Our target is the bacterial large ribosomal subunit protein bL21: MFAVIKTGGKQYRVATNDVITVEKLEAAAGESVTFPVLLLSGETTLVGAPLVEGASVTAEVVEQTRGEKVIAFKKRRRQNSRRKRGHRQDLTVVRITEIATA

Our starting binder is a nanobody: EVQVVESGGGLVQPGGSLRLSCAASGFSSGVISDRIAWYRQAPGNQHERVAIINDDGSTYYPDSVKGRFTISRDNAKNTGYLQMNSLKSEDTAVYYCARLVQYEGRYYYDNYWGQGTQVTVSS

Predicted structure:
Amino acid sequence: MFAVIKTGGKQYRVATNDVITVEKLEAAAGESVTFPVLLLSGETTLVGAPLVEGASVTAEVVEQTRGEKVIAFKKRRRQNSRRKRGHRQDLTVVRITEIATA
Amino acid sequence: EVQVVESGGGLVQPGGSLRLSCAASGFSSGVISDRIAWYRQAPGNQHERVAIINDDGSTYYPDSVKGRFTISRDNAKNTGYLQMNSLKSEDTAVYYCARLVQYEGRYYYDNYWGQGTQVTVSS
Repeated sequence: MFAVIKTGGKQYRVATNDVITVEKLEAAAGESVTFPVLLLSGETTLVGAPLVEGASVTAEVVEQTRGEKVIAFKKRRRQNSRRKRGHRQDLTVVRITEIATA
Repeated sequence: EVQVVESGGGLVQPGGSLRLSCAASGFSSGVISDRIAWYRQAPGNQHERVAIINDDGSTYYPDSVKGRFTISRDNAKNTGYLQMNSLKSEDTAVYYCARLVQYEGRYYYDNYWGQGTQVTVSS
């Protein structure tokens, strides 16, 4: 059985015990968060409009982390005298602990 | 800071009824959603979700309790209720209330759990 959840503007196909990295959540490591469900697939498939009512995905926060720097290059003219630049985004690692059905 | 407190558990005979309460306090400002869920766990078993009530009043129950349990809420008191009728020995468990709270600007729920209330159905 799997579910599709949306967090941080992205969708994730998840099963119990999956570990995923998402946009920053404000929960501490060891705490749990619950996501609404867009789709639930098991013996039957439930498609949300937009959400599957009564369904939920619970996850435990594993850690708060930062993503790798994103490096952008341009060649001389548009692309000349290019500089490496980095920027970082805050991310949260979670482990899926429960997929609950209606 | 946030407190969730269950009450109303106890000993009851088969076929009897109990009404559980789930009072919450201490939420930070900016709450836009507060879904109330009841879970139960008997020794040696996995937890089971037995009721949800959404903000719009819609409810969901698993087949194991459908028709016997009724969840309701009083938003003025920040309190949810679980009316349990036609109780059976297999309903014996610790019952936990969870408040799944969404704050403005977030796309997930923070889970706030109570300490649980014991329900024992014994002949």

Let's look at the site. The nanobody's CDR3 loop lies along the target strand from Ser32 to Phe35 and reaches the neighbouring Leu25 and Glu26. CDR2 meets the target loop at Glu53 and Gly54, while the framework contacts target Ser56 and the stretch around Ala100. Numbering is sequential along each chain, with no antibody scheme.

Every structure and binding effect here is computed, not measured. We build each mutant on the best design so far, the incumbent, and compare the two.

## Mutant 1

Engineered into the starting nanobody, p.Tyr60Asn + p.Tyr107Leu + p.Tyr109Leu is predicted to loosen binding greatly. Beforehand, Tyr60 in CDR2 rests on target Glu53 and Gly54. In CDR3, Tyr107 meets target Thr7 and Gly8, and Tyr109 covers target Thr34 and Pro36. Afterwards, the nanobody cannot be placed reliably. Lost aromatic surface is a plausible cause, but we can't single out a ring.

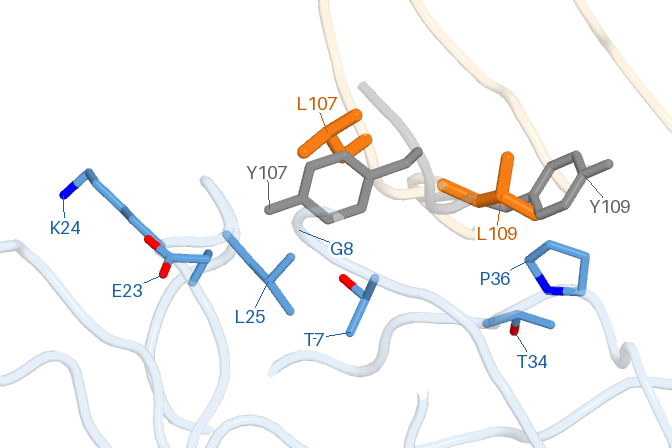
Here are p.Tyr109Leu + p.Tyr107Leu on the incumbent's pose near target Thr7, Thr34 and Pro36, with old side chains gray, new ones orange and target residues blue. Each close-up shows one of several predicted models, with close polar atoms joined by dashes; some don't hold up in repeat predictions, and the text doesn't count them.

## Mutant 2

The p.Arg106Ala + p.Tyr109Phe + p.Asn111Asp changes seem to hurt predicted binding badly. In the incumbent's CDR3, Arg106 lies against target Glu26, and Asn111 hydrogen-bonds to target Ser32 and Thr34. The mutant has no dependable pose. It loses Tyr109's hydroxyl and becomes more negative, which may suit this glutamate-flanked site poorly.

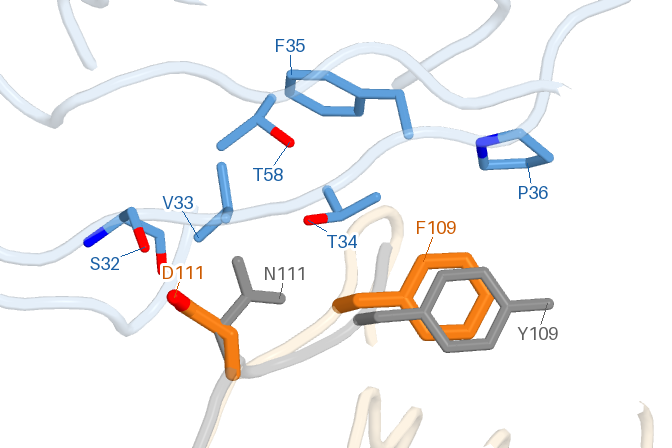
We see p.Asn111Asp + p.Tyr109Phe laid onto the incumbent's pose, beside target Ser32 through Pro36.

## Mutant 3

Our comment on p.Ser28Thr + p.Thr59Ala + p.Asn111Thr: it seems to help modelled binding, and this becomes the incumbent. Where Asn111 offers hydrogen bonds, Thr111 pairs backbone to backbone with target Ser32, nestles against Ser32 and Val33, and still bonds to Thr34. Threonine's branched side chain favors extended backbone, so it may suit pairing with a strand. Binder positions 28 and 59 make no lasting contact before or after. That points to position 111, although this mutant doesn't isolate it.

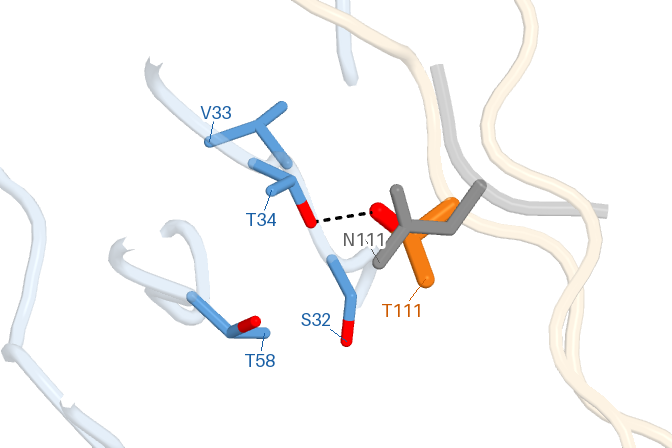
This is p.Asn111Thr, with target Ser32, Val33, Thr34 and Thr58.

## Mutant 4

Bottom line on p.Tyr60Leu + p.Leu100Asn + p.Tyr109Gln: much poorer predicted binding. The incumbent's Tyr60 now hydrogen-bonds to target Glu53, which a leucine side chain cannot do. Its Leu100 and Tyr109 both lean on target Thr34, and polar amides may cover that residue less well. With no trustworthy new pose, this remains inference.

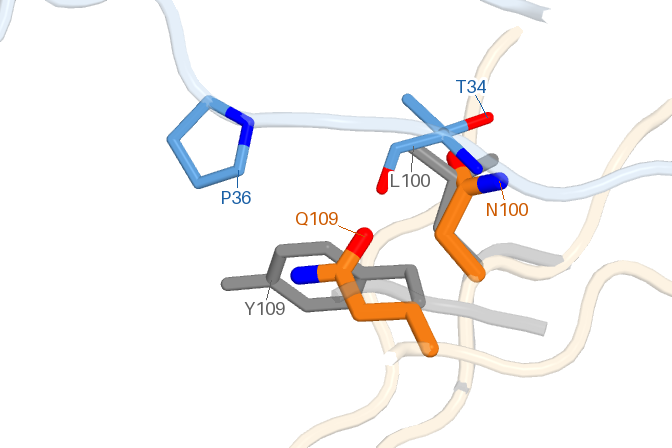
Overlaid on the incumbent's pose, p.Tyr109Gln + p.Leu100Asn appear with target Thr34 and Pro36.

## Mutant 5

Introduced into the incumbent, p.Ile52Pro sharply loosens computed binding. Ile52 in CDR2 only grazes target Gly54, so its contact doesn't explain why the mutant loses a clear placement. Proline restricts the backbone and removes an amide hydrogen, so it may distort the nanobody locally.

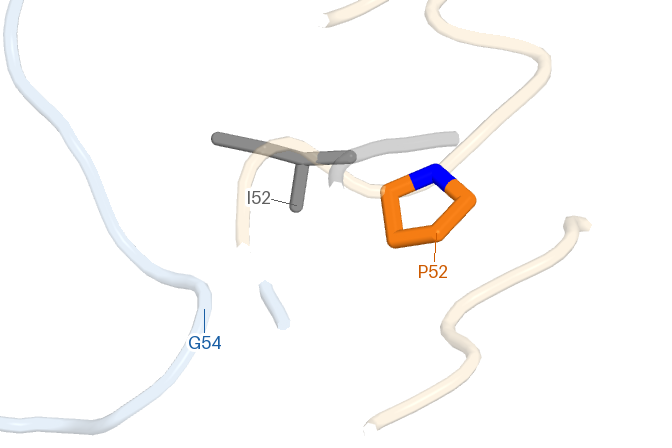
Here is p.Ile52Pro beside target Gly54.

## Mutant 6

The p.Tyr60Asp + p.Asp110Phe + p.Thr111Asn changes seem to do serious harm to predicted binding. Binder Asp110 merely brushes target Ala27, Ser32 and Val33, so it has little contact to lose. The other changes remove the ring beside target Glu53 and the threonine against the target strand. Either could matter, as could phenylalanine's bulk, but the new pose is too uncertain to tell.

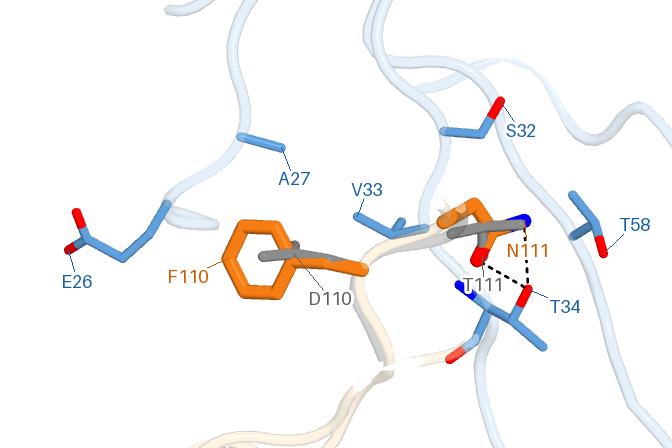
We see p.Thr111Asn + p.Asp110Phe with target Glu26, Ala27 and Ser32 through Thr34.

## Mutant 7

Our note on p.Tyr108Arg + p.Tyr109Leu: it seems to hurt modelled binding severely. Tyr108 in CDR3 sits on target Leu25, Val33 and Phe35 and hydrogen-bonds to the backbone of Glu26. Tyrosine suits such a hydrophobic patch with a polar rim, and charged arginine probably doesn't. No reliable pose emerges, though, and the binder's Leu109 may share the blame.

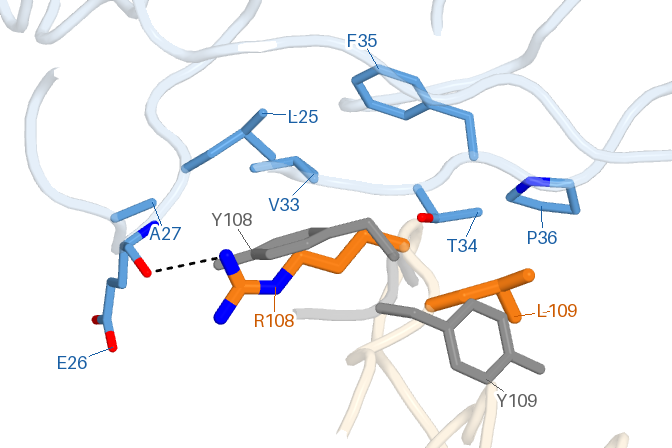
This view shows p.Tyr108Arg + p.Tyr109Leu with target Leu25, Glu26 and Val33 through Pro36.

## Mutant 8

The upshot of p.Leu100Lys + p.Tyr108Arg + p.Tyr109Trp: far poorer computed binding. Positive charges replace the side chains covering target Thr34 and the hydrophobic patch, while a larger ring replaces the one by target Pro36. The mutant finds no convincing placement, perhaps because burying charge is costly or tryptophan crowds the strand.

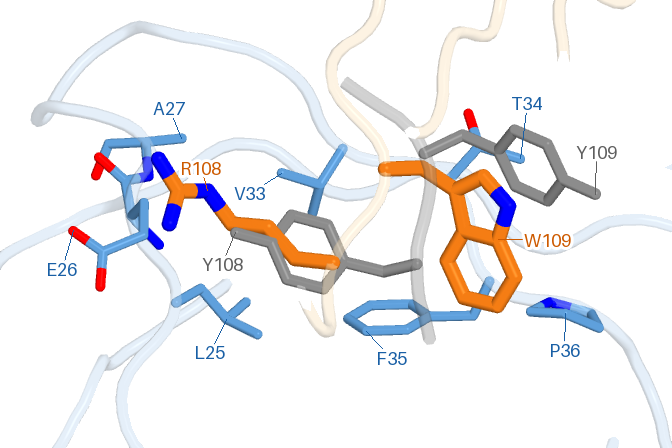
On the incumbent's pose, p.Tyr108Arg + p.Tyr109Trp appear near target Leu25 and Val33 through Pro36.

## Mutant 9

Built into the incumbent, p.Tyr60Asp is predicted to weaken binding drastically. This time position 60 stands alone. Tyrosine lies across target Glu53 and Gly54 and hydrogen-bonds to the glutamate, whereas aspartate leaves the binding mode unresolved. The short acid presumably gives up that packing and may also repel Glu53.

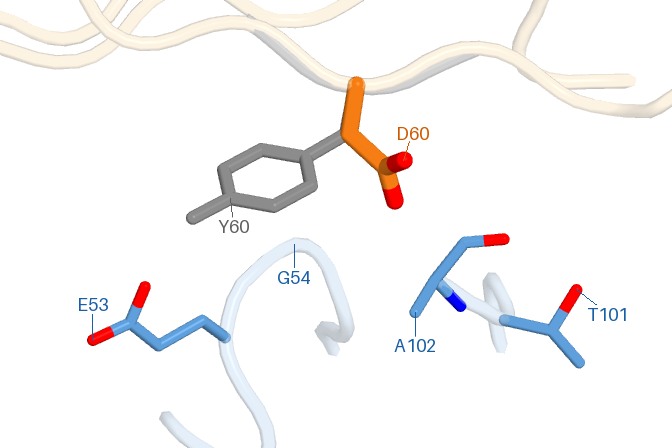
Here p.Tyr60Asp is laid onto the incumbent's pose, with target Glu53, Gly54, Thr101 and Ala102.

## Mutant 10

The p.Tyr60Asp + p.Tyr107Phe + p.Thr111Asn changes seem to hurt predicted binding a great deal. This incumbent's Tyr107 only skims target Lys6, Thr7 and Pro36, while its Thr111 engages the strand. The mutant's contacts can't be trusted. Since aspartate at binder position 60 is damaging by itself, we learn little about its companions.

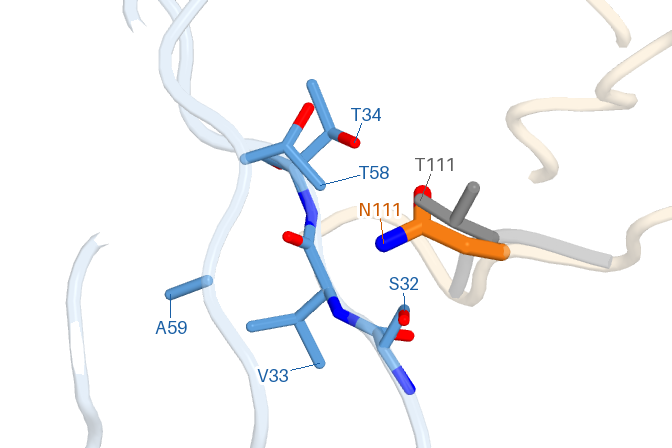
We see p.Thr111Asn on the incumbent's pose, near target Ser32 through Thr34, Thr58 and Ala59.

## Mutant 11

Our comment on p.Gln102Lys + p.Thr111Gln: it seems very harmful to modelled binding. Gln102 in CDR3 has no persistent target contact, while Thr111 fits against target Ser32, Val33 and Thr34. A longer, more flexible glutamine may fit there poorly. Without a firm new pose, we can't exclude the added lysine either.

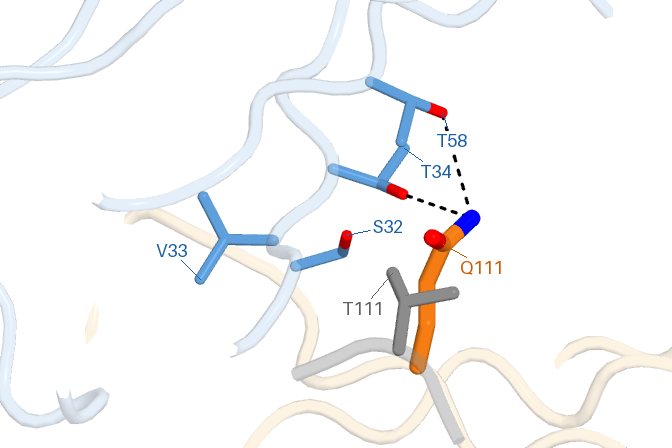
This is p.Thr111Gln, with target Ser32, Val33, Thr34 and Thr58.

## Mutant 12

Bottom line on p.Tyr60His + p.Tyr108Asp + p.Thr111Gln: predicted binding is much poorer. The old side chains engage the target's Glu53 loop, hydrophobic patch and strand, and no clear pose survives their replacement. An acid facing target Leu25 and Phe35 looks unfavorable, but the effects are entangled.

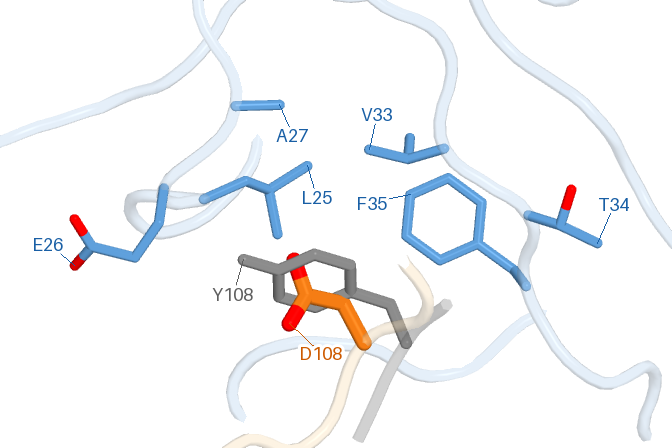
Overlaid on the incumbent's pose, p.Tyr108Asp appears with target Leu25, Glu26, Val33 and Phe35.

## Mutant 13

Engineered into the incumbent, p.Asp110His tightens predicted binding, and we carry it forward. Aspartate makes only glancing contact with target Ala27, Ser32 and Val33. Histidine hydrogen-bonds to the backbone of target Glu26 and rests on Ala27. This single change earns the credit, probably through those contacts, the removal of a negative charge near Glu26, or both.

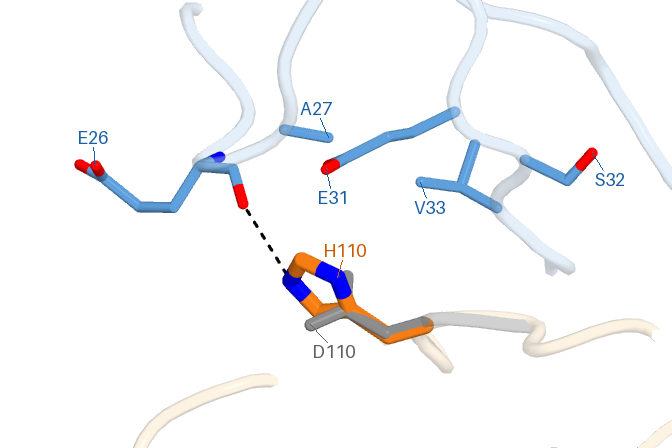
Here is p.Asp110His, with target Glu26, Ala27 and Glu31 through Val33.

## Mutant 14

The p.Tyr60Asp + p.Tyr103Pro + p.His110Leu changes seem to hurt computed binding badly. Here we can read the new contacts. Binder Asp60 loses target Glu53 and scarcely reaches Gly54. Leu110 lacks histidine's bond to target Glu26, and the binder's Arg106 also stops resting there. Binder Pro103 now brushes that glutamate and Trp113 settles on target Ser32, apparently without compensating. The aspartate alone could account for the decline.

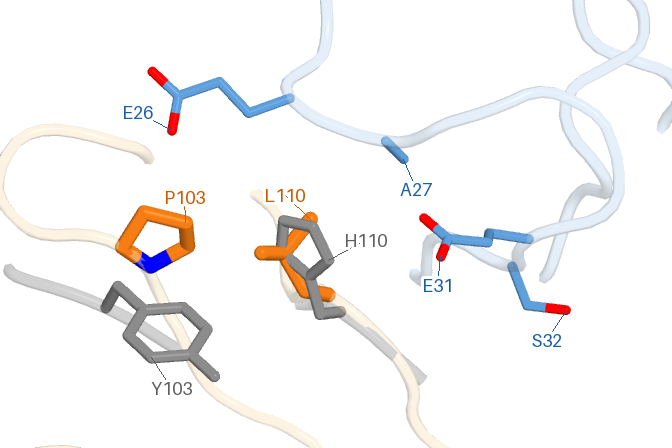
We see p.His110Leu + p.Tyr103Pro with target Glu26, Ala27, Glu31 and Ser32.

## Mutant 15

Our note on p.Tyr107Gln + p.His110Asp: it seems to matter little for predicted binding, so the incumbent stays. Tyr107, by now hydrogen-bonded to target Thr7 and the Gly8 backbone, gives way to a glutamine that grazes target Pro36. Binder Asp110 returns to its faint contacts. These losses don't explain an even result. Perhaps removing the tyrosine offsets losing the histidine.

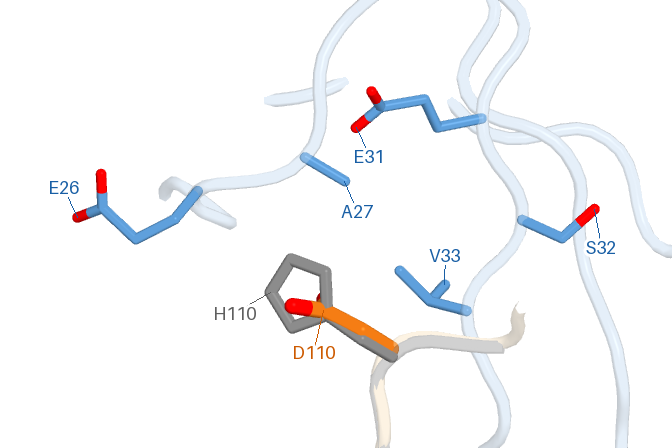
This view shows p.His110Asp with target Glu26, Ala27, Ser32 and Val33.

## Mutant 16

The upshot of p.Ile52Tyr + p.Tyr60Glu + p.Tyr108Asn: far weaker modelled binding. We add bulk near target Gly54, put an acid beside target Glu53 and take the ring off the hydrophobic patch. Any of these might explain why the mutant has no well-defined pose.

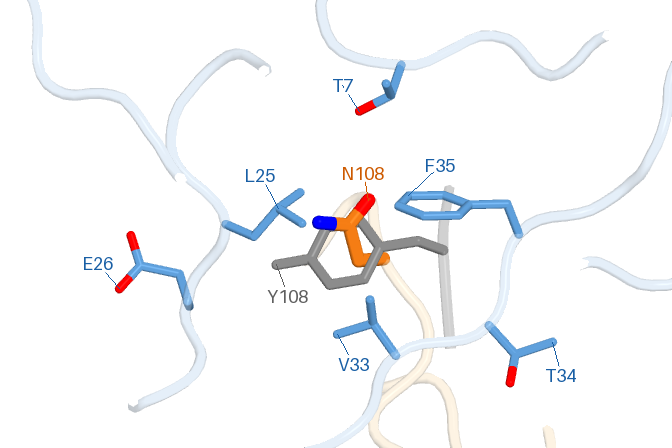
On the incumbent's pose, p.Tyr108Asn appears with target Leu25, Glu26, Val33 and Phe35.

## Mutant 17

Introduced into the incumbent, p.Arg106Gln + p.Tyr107Gly is predicted to tighten binding, and we keep both changes. Gln106 touches target Glu26 more lightly than arginine does. Gly107 gives up the bonds to target Thr7 and Gly8 and just skims Pro36. Meanwhile, binder His110 shifts its packing from target Ala27 to Glu26. Contacts alone don't explain the gain. Glycine may let CDR3 settle with less strain, but we can't separate the changes.

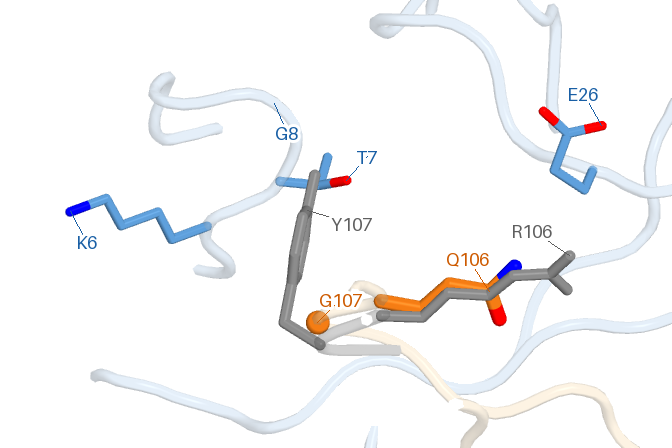
Here are p.Tyr107Gly + p.Arg106Gln, with target Lys6, Thr7, Gly8 and Glu26.

## What this target wants

Mutant 17 is our best design overall: EVQVVESGGGLVQPGGSLRLSCAASGFTSGVISDRIAWYRQAPGNQHERVAIINDDGSAYYPDSVKGRFTISRDNAKNTGYLQMNSLKSEDTAVYYCARLVQYEGQGYYHTYWGQGTQVTVSS

It carries p.Ser28Thr + p.Thr59Ala + p.Arg106Gln + p.Tyr107Gly + p.Asp110His + p.Asn111Thr. Its predicted binding is far better than the starting nanobody's, and its interface is modelled with confidence.

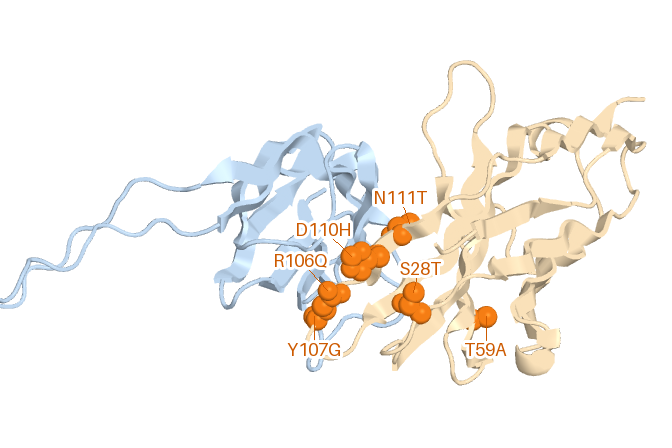
The whole final complex shows the target in pale blue and the binder in pale orange, with changed side chains as orange spheres.

So what do the predictions favor? First, they favor a CDR3 that pairs with the target strand, binder Tyr109 with target Thr34 and binder Thr111 with target Ser32. A small, branched, hydrogen-bonding side chain appears to suit position 111. Alongside, they favor aromatic Tyr108 over target Leu25, Val33 and Phe35, and nonpolar Leu100 against target Thr34. Every mutant altering binder position 100, 108 or 109 fares much worse, though always with other changes present.

Second, they favor binder Tyr60 against target Glu53 and Gly54. The framework completes the interface, though it goes untested: Arg49 bonds to target Gly54, Ser56, Glu98 and Thr101, Tyr39 meets target Glu98, and Trp113 bonds to target Ser32.

Third, they leave room to adjust CDR3. Histidine beats aspartate at 110 when changed alone, and glutamine with glycine is preferred at 106 and 107 despite making less contact.

Finally, the predictions argue most directly against aspartate at binder position 60 and proline at 52. More tentatively, they disfavor charged or small polar side chains over the target's hydrophobic patch, and amide side chains at binder position 111.